# Antibody Fv designs against a Synechococcales nucleotidyltransferase domain-containing protein

Target sequence: MAPLDPHHAVLRRQWAAEVRQLEQRRLQLLSAAAEAAGCLRRRWPCLKEVWLFGSVLESKRFRRHSDIDLAVEGLAPADQSEAMGLVEQVLDRNLETAGEPGCSIDLVRLEDLDPHWRQRIRQRALQLA

Starting Fv, numbered sequentially along each chain: VH: DVQLQESGPSLVKPSQTLSLTCSVTGDSISSGDWSWIRKFPGNRLEYMGFVDYSGGADYNPSLKSRISITRDTSKNQYYLDLNSVTTEDTATYYCANDDLVYWGQGTLVTVSA VL: DIVLTQSPATLSVTPGNSVSLSCRASQSIEMNLHWYQQKSHESPRLLIKYIKYRLSGIPSRFSGSGSGTDFTLSINSVETEDFGMYFCQQDRQYPYTFGGGTKLEIK

Predicted structure:
Amino acid sequence: MAPLDPHHAVLRRQWAAEVRQLEQRRLQLLSAAAEAAGCLRRRWPCLKEVWLFGSVLESKRFRRHSDIDLAVEGLAPADQSEAMGLVEQVLDRNLETAGEPGCSIDLVRLEDLDPHWRQRIRQRALQLA
Amino acid sequence: DVQLQESGPSLVKPSQTLSLTCSVTGDSISSGDWSWIRKFPGNRLEYMGFVDYSGGADYNPSLKSRISITRDTSKNQYYLDLNSVTTEDTATYYCANDDLVYWGQGTLVTVSA
Amino acid sequence: DIVLTQSPATLSVTPGNSVSLSCRASQSIEMNLHWYQQKSHESPRLLIKYIKYRLSGIPSRFSGSGSGTDFTLSINSVETEDFGMYFCQQDRQYPYTFGGGTKLEIK
């Protein structure tokens, strides 16, 4: 058994300055991803859906170096590189304005995933505008 | 697919300890945090607390020293112990994951003499 | 503890009409407001996180709005499967708390 203070989890989650700052970054990334999704839909009006998934939605798994994970439906494979670049531009701009370090992104087409992964993503994913 | 299932007695006498088990399938409990929530008659929900990935726990201050949440990673189960119960602890008890996306079906526990 | 006050307690509606459910926090919870549905004999189902973002599979007739202390869940053109309890929940400050619920029932 680790010799940790029994209140360690509370301090990490609510009261510790490090935990609060990490949570603030997580929510800033969520907001930036929502903006990026809007830009994606304006550039490709035929997109069916844009979802946010992964550790950004999970406060206990999220870390300062965590990726932004986006899934799209209805994006042609040939457009994936341009879509990635657009998301990177939006995130970089938002994080620079917030004085936050940059963030890696992962952009996947739902059509490229096997059915099991597709279902797992959909169960927890948030629909972005 | 992650599934949670509560089990334990449906009737507990006042002053005894209410003990419930949550069995988790489709994910390892060592990879996340796991919660207990209860719903009183009249539809009031109360977040009770959680056990974290390291086996540490944190509790709603309203339950103070009466509550203990523990886990057994070898059985992929986690547990609720609520001491010194009264009739006011009559509720439906739910287990759920950290961000409250996956819930068990709930188990009604009645505290009655 | 942060108190979430939901109103009305009960809302009777004819299918096809639209409704709005209110949740008010006793202090600012910023964007940390989430909405759940619970039908009879079922577990709570997460509908919307962070005020306005629907989970996958949630119909577009559900939408959320608000900020700070005042939040609204809107259901456009209520369908028969929408009847049940609706709860708001905050995770800005521990302990996490739920609203008292709004019961949506058929008129």

The structures and binding effects described here may be plausible, but all are computed rather than measured.

## VL Gln93 to Asn

Q: Is predicted binding worse or better with VL Gln93 to Asn?

A: Neither; it is about the same. Neither amide makes a lasting contact with the target from this CDR-L3 position, so shortening it probably matters little. The starting design remains the reference, the best design so far.

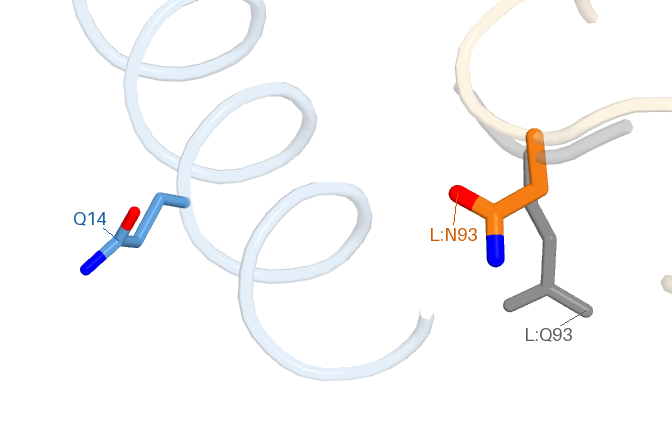
VL Gln93 to Asn near target Gln14, with the old side chain gray, the new one orange and the target blue. Each close-up shows one of several predicted models, with close polar atoms joined by dashes; some don't hold up in repeat predictions, and the text doesn't count them.

## VH Asp99 to Leu

Q: Is the VH Asp99 to Leu variant predicted to bind worse than the reference?

A: Yes, far worse. In CDR-H3, VH Asp99 forms a salt bridge with target Arg124. Leucine can supply neither the charge nor side-chain hydrogen bonds, which may be why the variant has no reliable modelled placement. Aspartate stays.

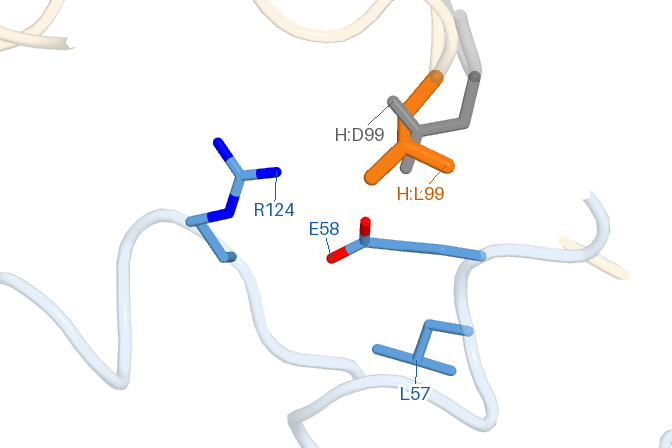
VH Asp99 to Leu, with target Leu57, Glu58 and Arg124.

## VH Gly32 to Asp

Q: Going by the prediction, is VH Gly32 to Asp one to keep, cut or shrug at?

A: Keep; predicted binding improves. The CDR-H1 glycine has no stable contact, whereas aspartate forms a salt bridge with target Arg124, the likely source of the gain. VH Ser30 also gains a backbone hydrogen bond to target Arg61, while VL Ser56 loses its hydrogen bond to the backbone of target Arg122. This variant becomes the reference.

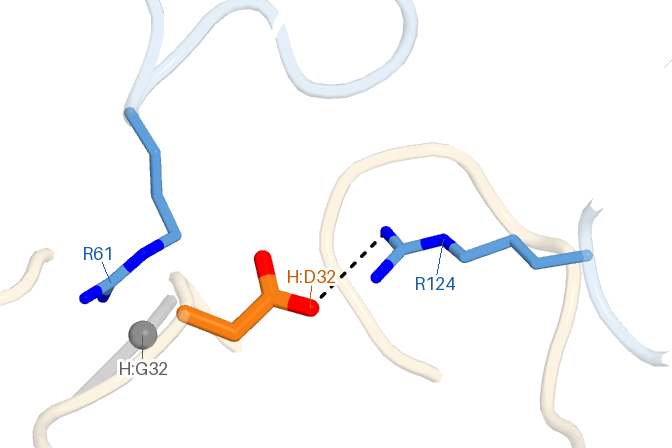
VH Gly32 to Asp, with target Arg61 and Arg124.

## VH Asp98 to Tyr

Q: How does the VH Asp98 to Tyr variant compare with the reference in predicted affinity?

A: It outperforms the reference and replaces it. Both residues rest against target Lys60 from CDR-H3, but a ring may cover the lysine's hydrocarbon stem better. Three hydrogen bonds also appear: VH Val2's backbone to target Gln123, VH Asp99 to target Ser59, and VL Ser56 to the backbone of target Arg122.

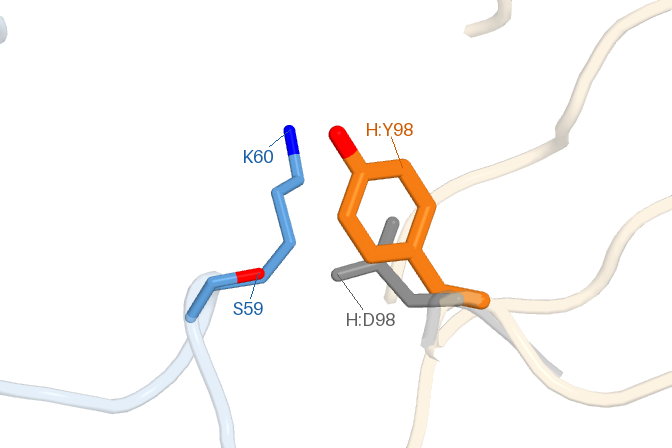
VH Asp98 to Tyr, with target Ser59 and Lys60.

## VH Asp99 to Arg

Q: Is the VH Asp99 to Arg variant expected to retain, exceed or fall short of the reference's binding?

A: It is expected to fall far short. The aspartate now engages both Ser59 and Arg124 of the target. Arginine would put a long, positive side chain beside another, and no dependable complex emerges. Together with the leucine trial, this suggests a need for something small and acidic, so aspartate stays.

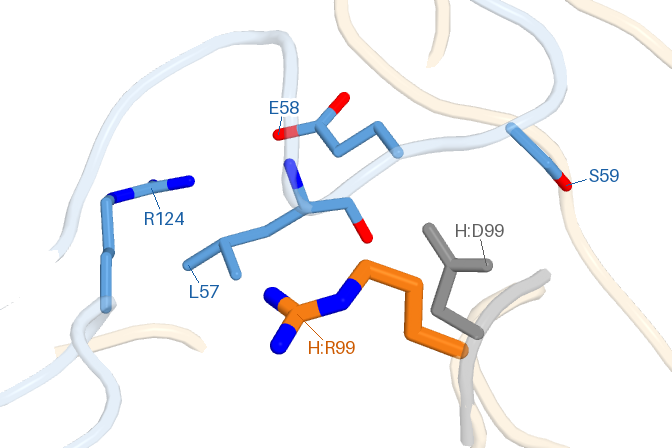
VH Asp99 to Arg, with target Leu57, Glu58, Ser59 and Arg124.

## VL Lys49 to Tyr

Q: Does VL Lys49 to Tyr make modelled binding worse or better?

A: Far worse. This framework lysine lies against Leu126 on a target strand. With tyrosine, the Fv cannot be placed with any certainty. A rigid ring may not fit where a flexible chain does, though there are no new contacts to confirm this. Lysine stays.

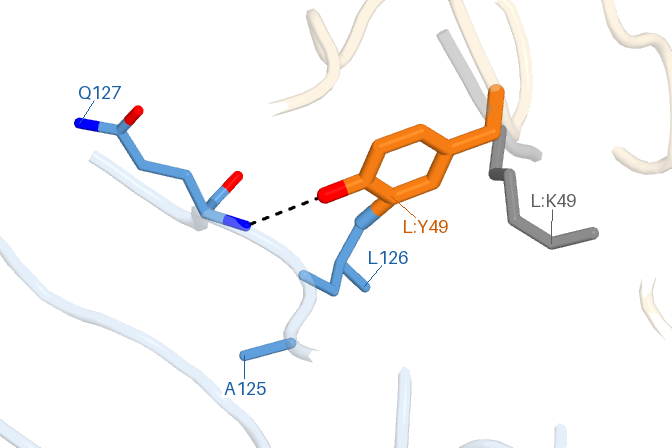
VL Lys49 to Tyr, with target Ala125, Leu126 and Gln127.

## VH Val101 to Phe

Q: Is the VH Val101 to Phe variant worse than the reference in predicted binding?

A: No, it is better, and becomes the reference. From CDR-H3, valine touches only target Arg124, while phenylalanine also reaches target Leu57 and Leu126. The larger ring plausibly fills a hydrophobic space between them. VH Asp1 gains contact with target Gln119, and VL Ser56 again loses its hydrogen bond to target Arg122.

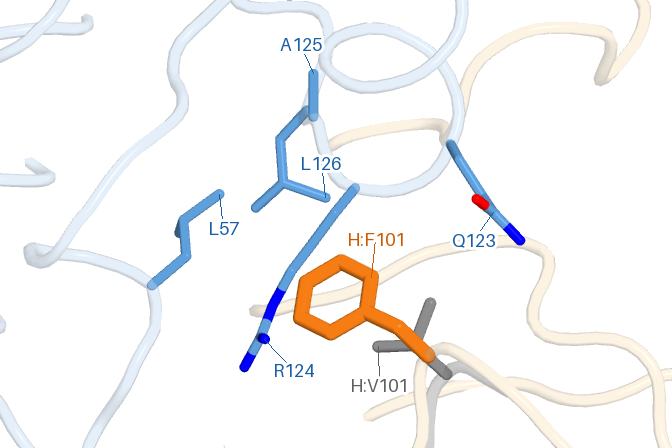
VH Val101 to Phe, with target Leu57, Gln123, Arg124, Ala125 and Leu126.

## VL Tyr53 to Ile

Q: What is the call on VL Tyr53 to Ile: keep, cut or indifferent?

A: Cut; predicted binding worsens. The CDR-L2 tyrosine spans Leu30 and Ala34 on a target helix and Leu126 and Leu128 on a strand. Isoleucine keeps only the strand contacts, so reach seems to matter as well as hydrophobicity. VL Leu55 also leaves target Leu126, and VL Ser56's added packing and backbone hydrogen bond with target Ala125 do not compensate.

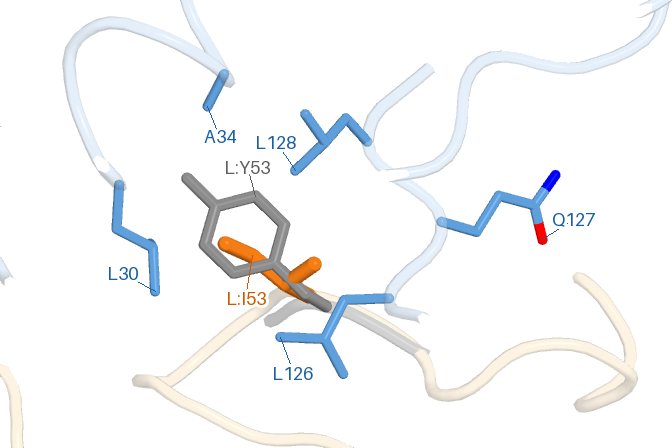
VL Tyr53 to Ile, with target Leu30, Ala34, Leu126, Gln127 and Leu128.

## VH Ser30 to Thr

Q: How does the computed affinity of the VH Ser30 to Thr variant compare with the reference's?

A: It matches closely. Both residues hydrogen-bond to target Arg61 through the CDR-H1 backbone, which presumably makes the extra methyl unimportant. Serine stays.

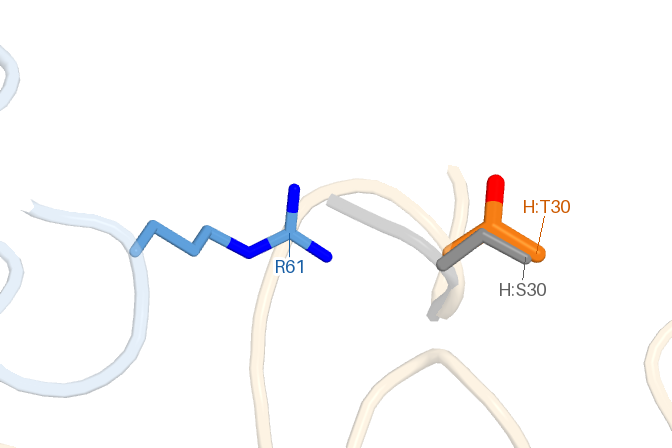
VH Ser30 to Thr, with target Arg61.

## VH Asp33 to Trp

Q: Does the VH Asp33 to Trp variant retain, exceed or fall short of the reference's predicted binding?

A: It falls short. This CDR-H1 aspartate touches target Lys60 and forms a salt bridge with target Arg61; tryptophan keeps only the lysine contact. Its bulk may also disturb its neighbours: VH Phe50 leaves target Lys60, VH Asp32 loses its backbone hydrogen bond to target Arg61, and VH Asp99 loses its bond to the backbone of target Ser59. Aspartate stays.

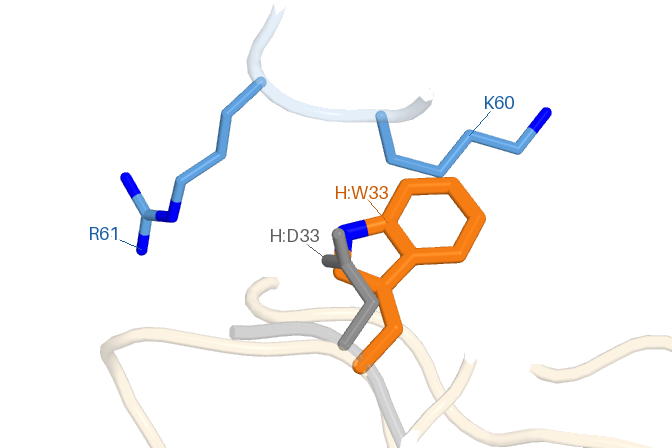
VH Asp33 to Trp, with target Lys60 and Arg61.

## VH Tyr98 to Asp

Q: Is binding expected to be worse or better with VH Tyr98 to Asp?

A: Worse. The restored aspartate still touches target Lys60, but forms no salt bridge with it. VH Asp1 loses its contacts with target Gln119 and Gln123, while VL Leu55 gains one with target Arg124. The reversal supports the earlier preference for a ring, and tyrosine stays.

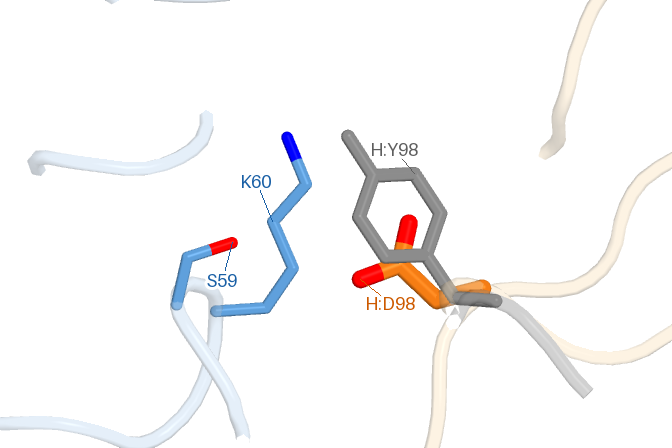
VH Tyr98 to Asp, with target Ser59 and Lys60.

## VL Arg92 to Ala

Q: Is the VL Arg92 to Ala variant modelled as a worse binder than the reference?

A: No, it is roughly equivalent. Neither residue engages the target consistently from CDR-L3, which probably explains why removing the charge has so little effect. The reference stands.

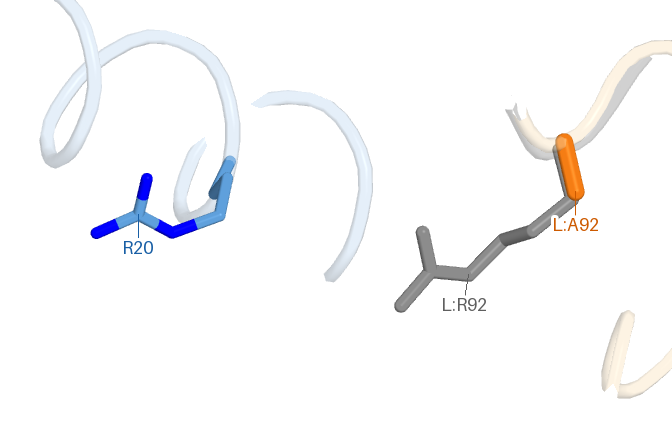
VL Arg92 to Ala, with target Arg20.

## VH Ser31 to Arg

Q: Keep, cut or indifferent on VH Ser31 to Arg?

A: Indifferent; predicted binding is about flat. Arginine preserves the CDR-H1 backbone hydrogen bond to target Arg61 and adds no contact, while VL Leu55 slips off target Leu126. The side chain here seems to matter little, and serine stays.

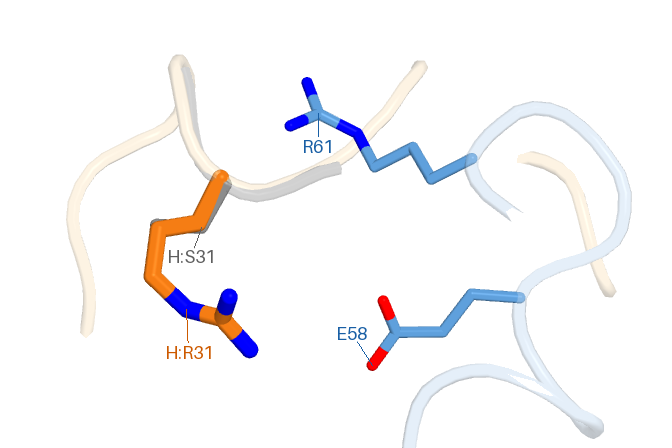
VH Ser31 to Arg, with target Glu58 and Arg61.

## VH Tyr102 to Met

Q: Where does the VH Tyr102 to Met variant stand against the reference in predicted affinity?

A: It is about level. Methionine lies against target Gln123 and Arg124 just as the CDR-H3 tyrosine does, so a ring seems optional. VH Tyr53 gains a hydrogen bond to target Arg63, and VL Ser56 a backbone one to target Ala125. Lost are VH Asp99's salt bridge with target Arg124, VH Asp1's packing on target Gln123 and VL Leu55's on target Leu126. Tyrosine stays.

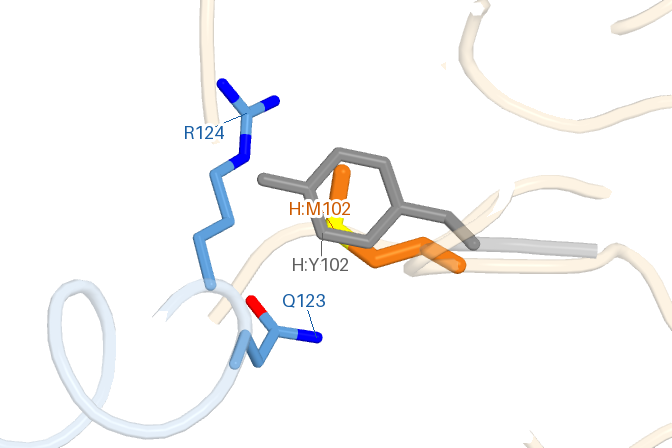
VH Tyr102 to Met, with target Gln123 and Arg124.

## VH Tyr102 to Phe

Q: Is the VH Tyr102 to Phe variant predicted to retain, exceed or fall short of the reference's binding?

A: It roughly retains it, and the reference stands. Phenylalanine also covers target Gln123 and Arg124, so the hydroxyl appears dispensable. VH Asp1 gains a hydrogen bond to target Gln123 as VH Val2 loses one, and stops packing on target Gln119. VH Asp99's salt bridge again disappears without clear cost, suggesting that this bridge alone does not explain the preference for aspartate there.

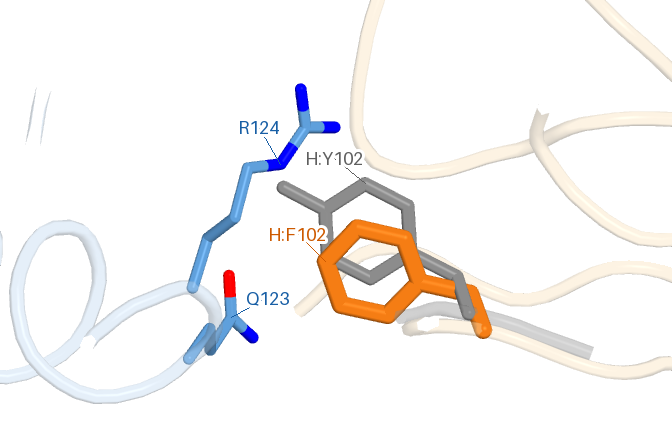
VH Tyr102 to Phe, with target Gln123 and Arg124.

## The resulting design

The best design carries three VH mutations: Gly32 to Asp, Asp98 to Tyr and Val101 to Phe. It is predicted to bind far better than the starting Fv, with a confidently modelled interface.

Final sequence: VH: DVQLQESGPSLVKPSQTLSLTCSVTGDSISSDDWSWIRKFPGNRLEYMGFVDYSGGADYNPSLKSRISITRDTSKNQYYLDLNSVTTEDTATYYCANYDLFYWGQGTLVTVSA VL: DIVLTQSPATLSVTPGNSVSLSCRASQSIEMNLHWYQQKSHESPRLLIKYIKYRLSGIPSRFSGSGSGTDFTLSINSVETEDFGMYFCQQDRQYPYTFGGGTKLEIK

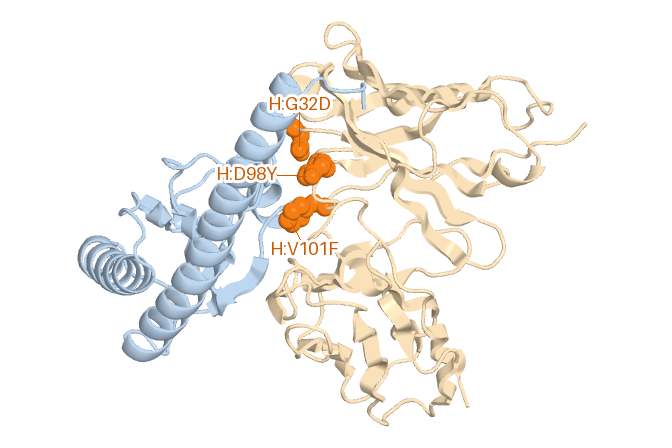
The final complex, with the target pale blue, the binder pale orange and the side chains that differ from the start as orange spheres.

## What the predictions favor

Facing the target's basic loop residues Arg61 and Arg124, the predictions favor aspartates at VH 32, 33 and 99. Charge pairing is not the whole story, since target Lys60 is better served by tyrosine than aspartate at VH 98.

On the hydrophobic surface, they favor rings with enough reach: VH Phe101 between target Leu57 and Leu126, and VL Tyr53 across the helix and strand. VL Lys49 is worth preserving beside target Leu126. VL Tyr50 also contacts this surface, though no trial tests it.

VH 102 accepts tyrosine, phenylalanine or methionine. The backbone-bonded VH 30 and 31 and the non-contacting VL 92 and 93 tolerate the mutations tried, without gain. The changes to avoid most are leucine or arginine at VH 99 and tyrosine at VL 49, followed by tryptophan at VH 33, isoleucine at VL 53 and a return to aspartate at VH 98.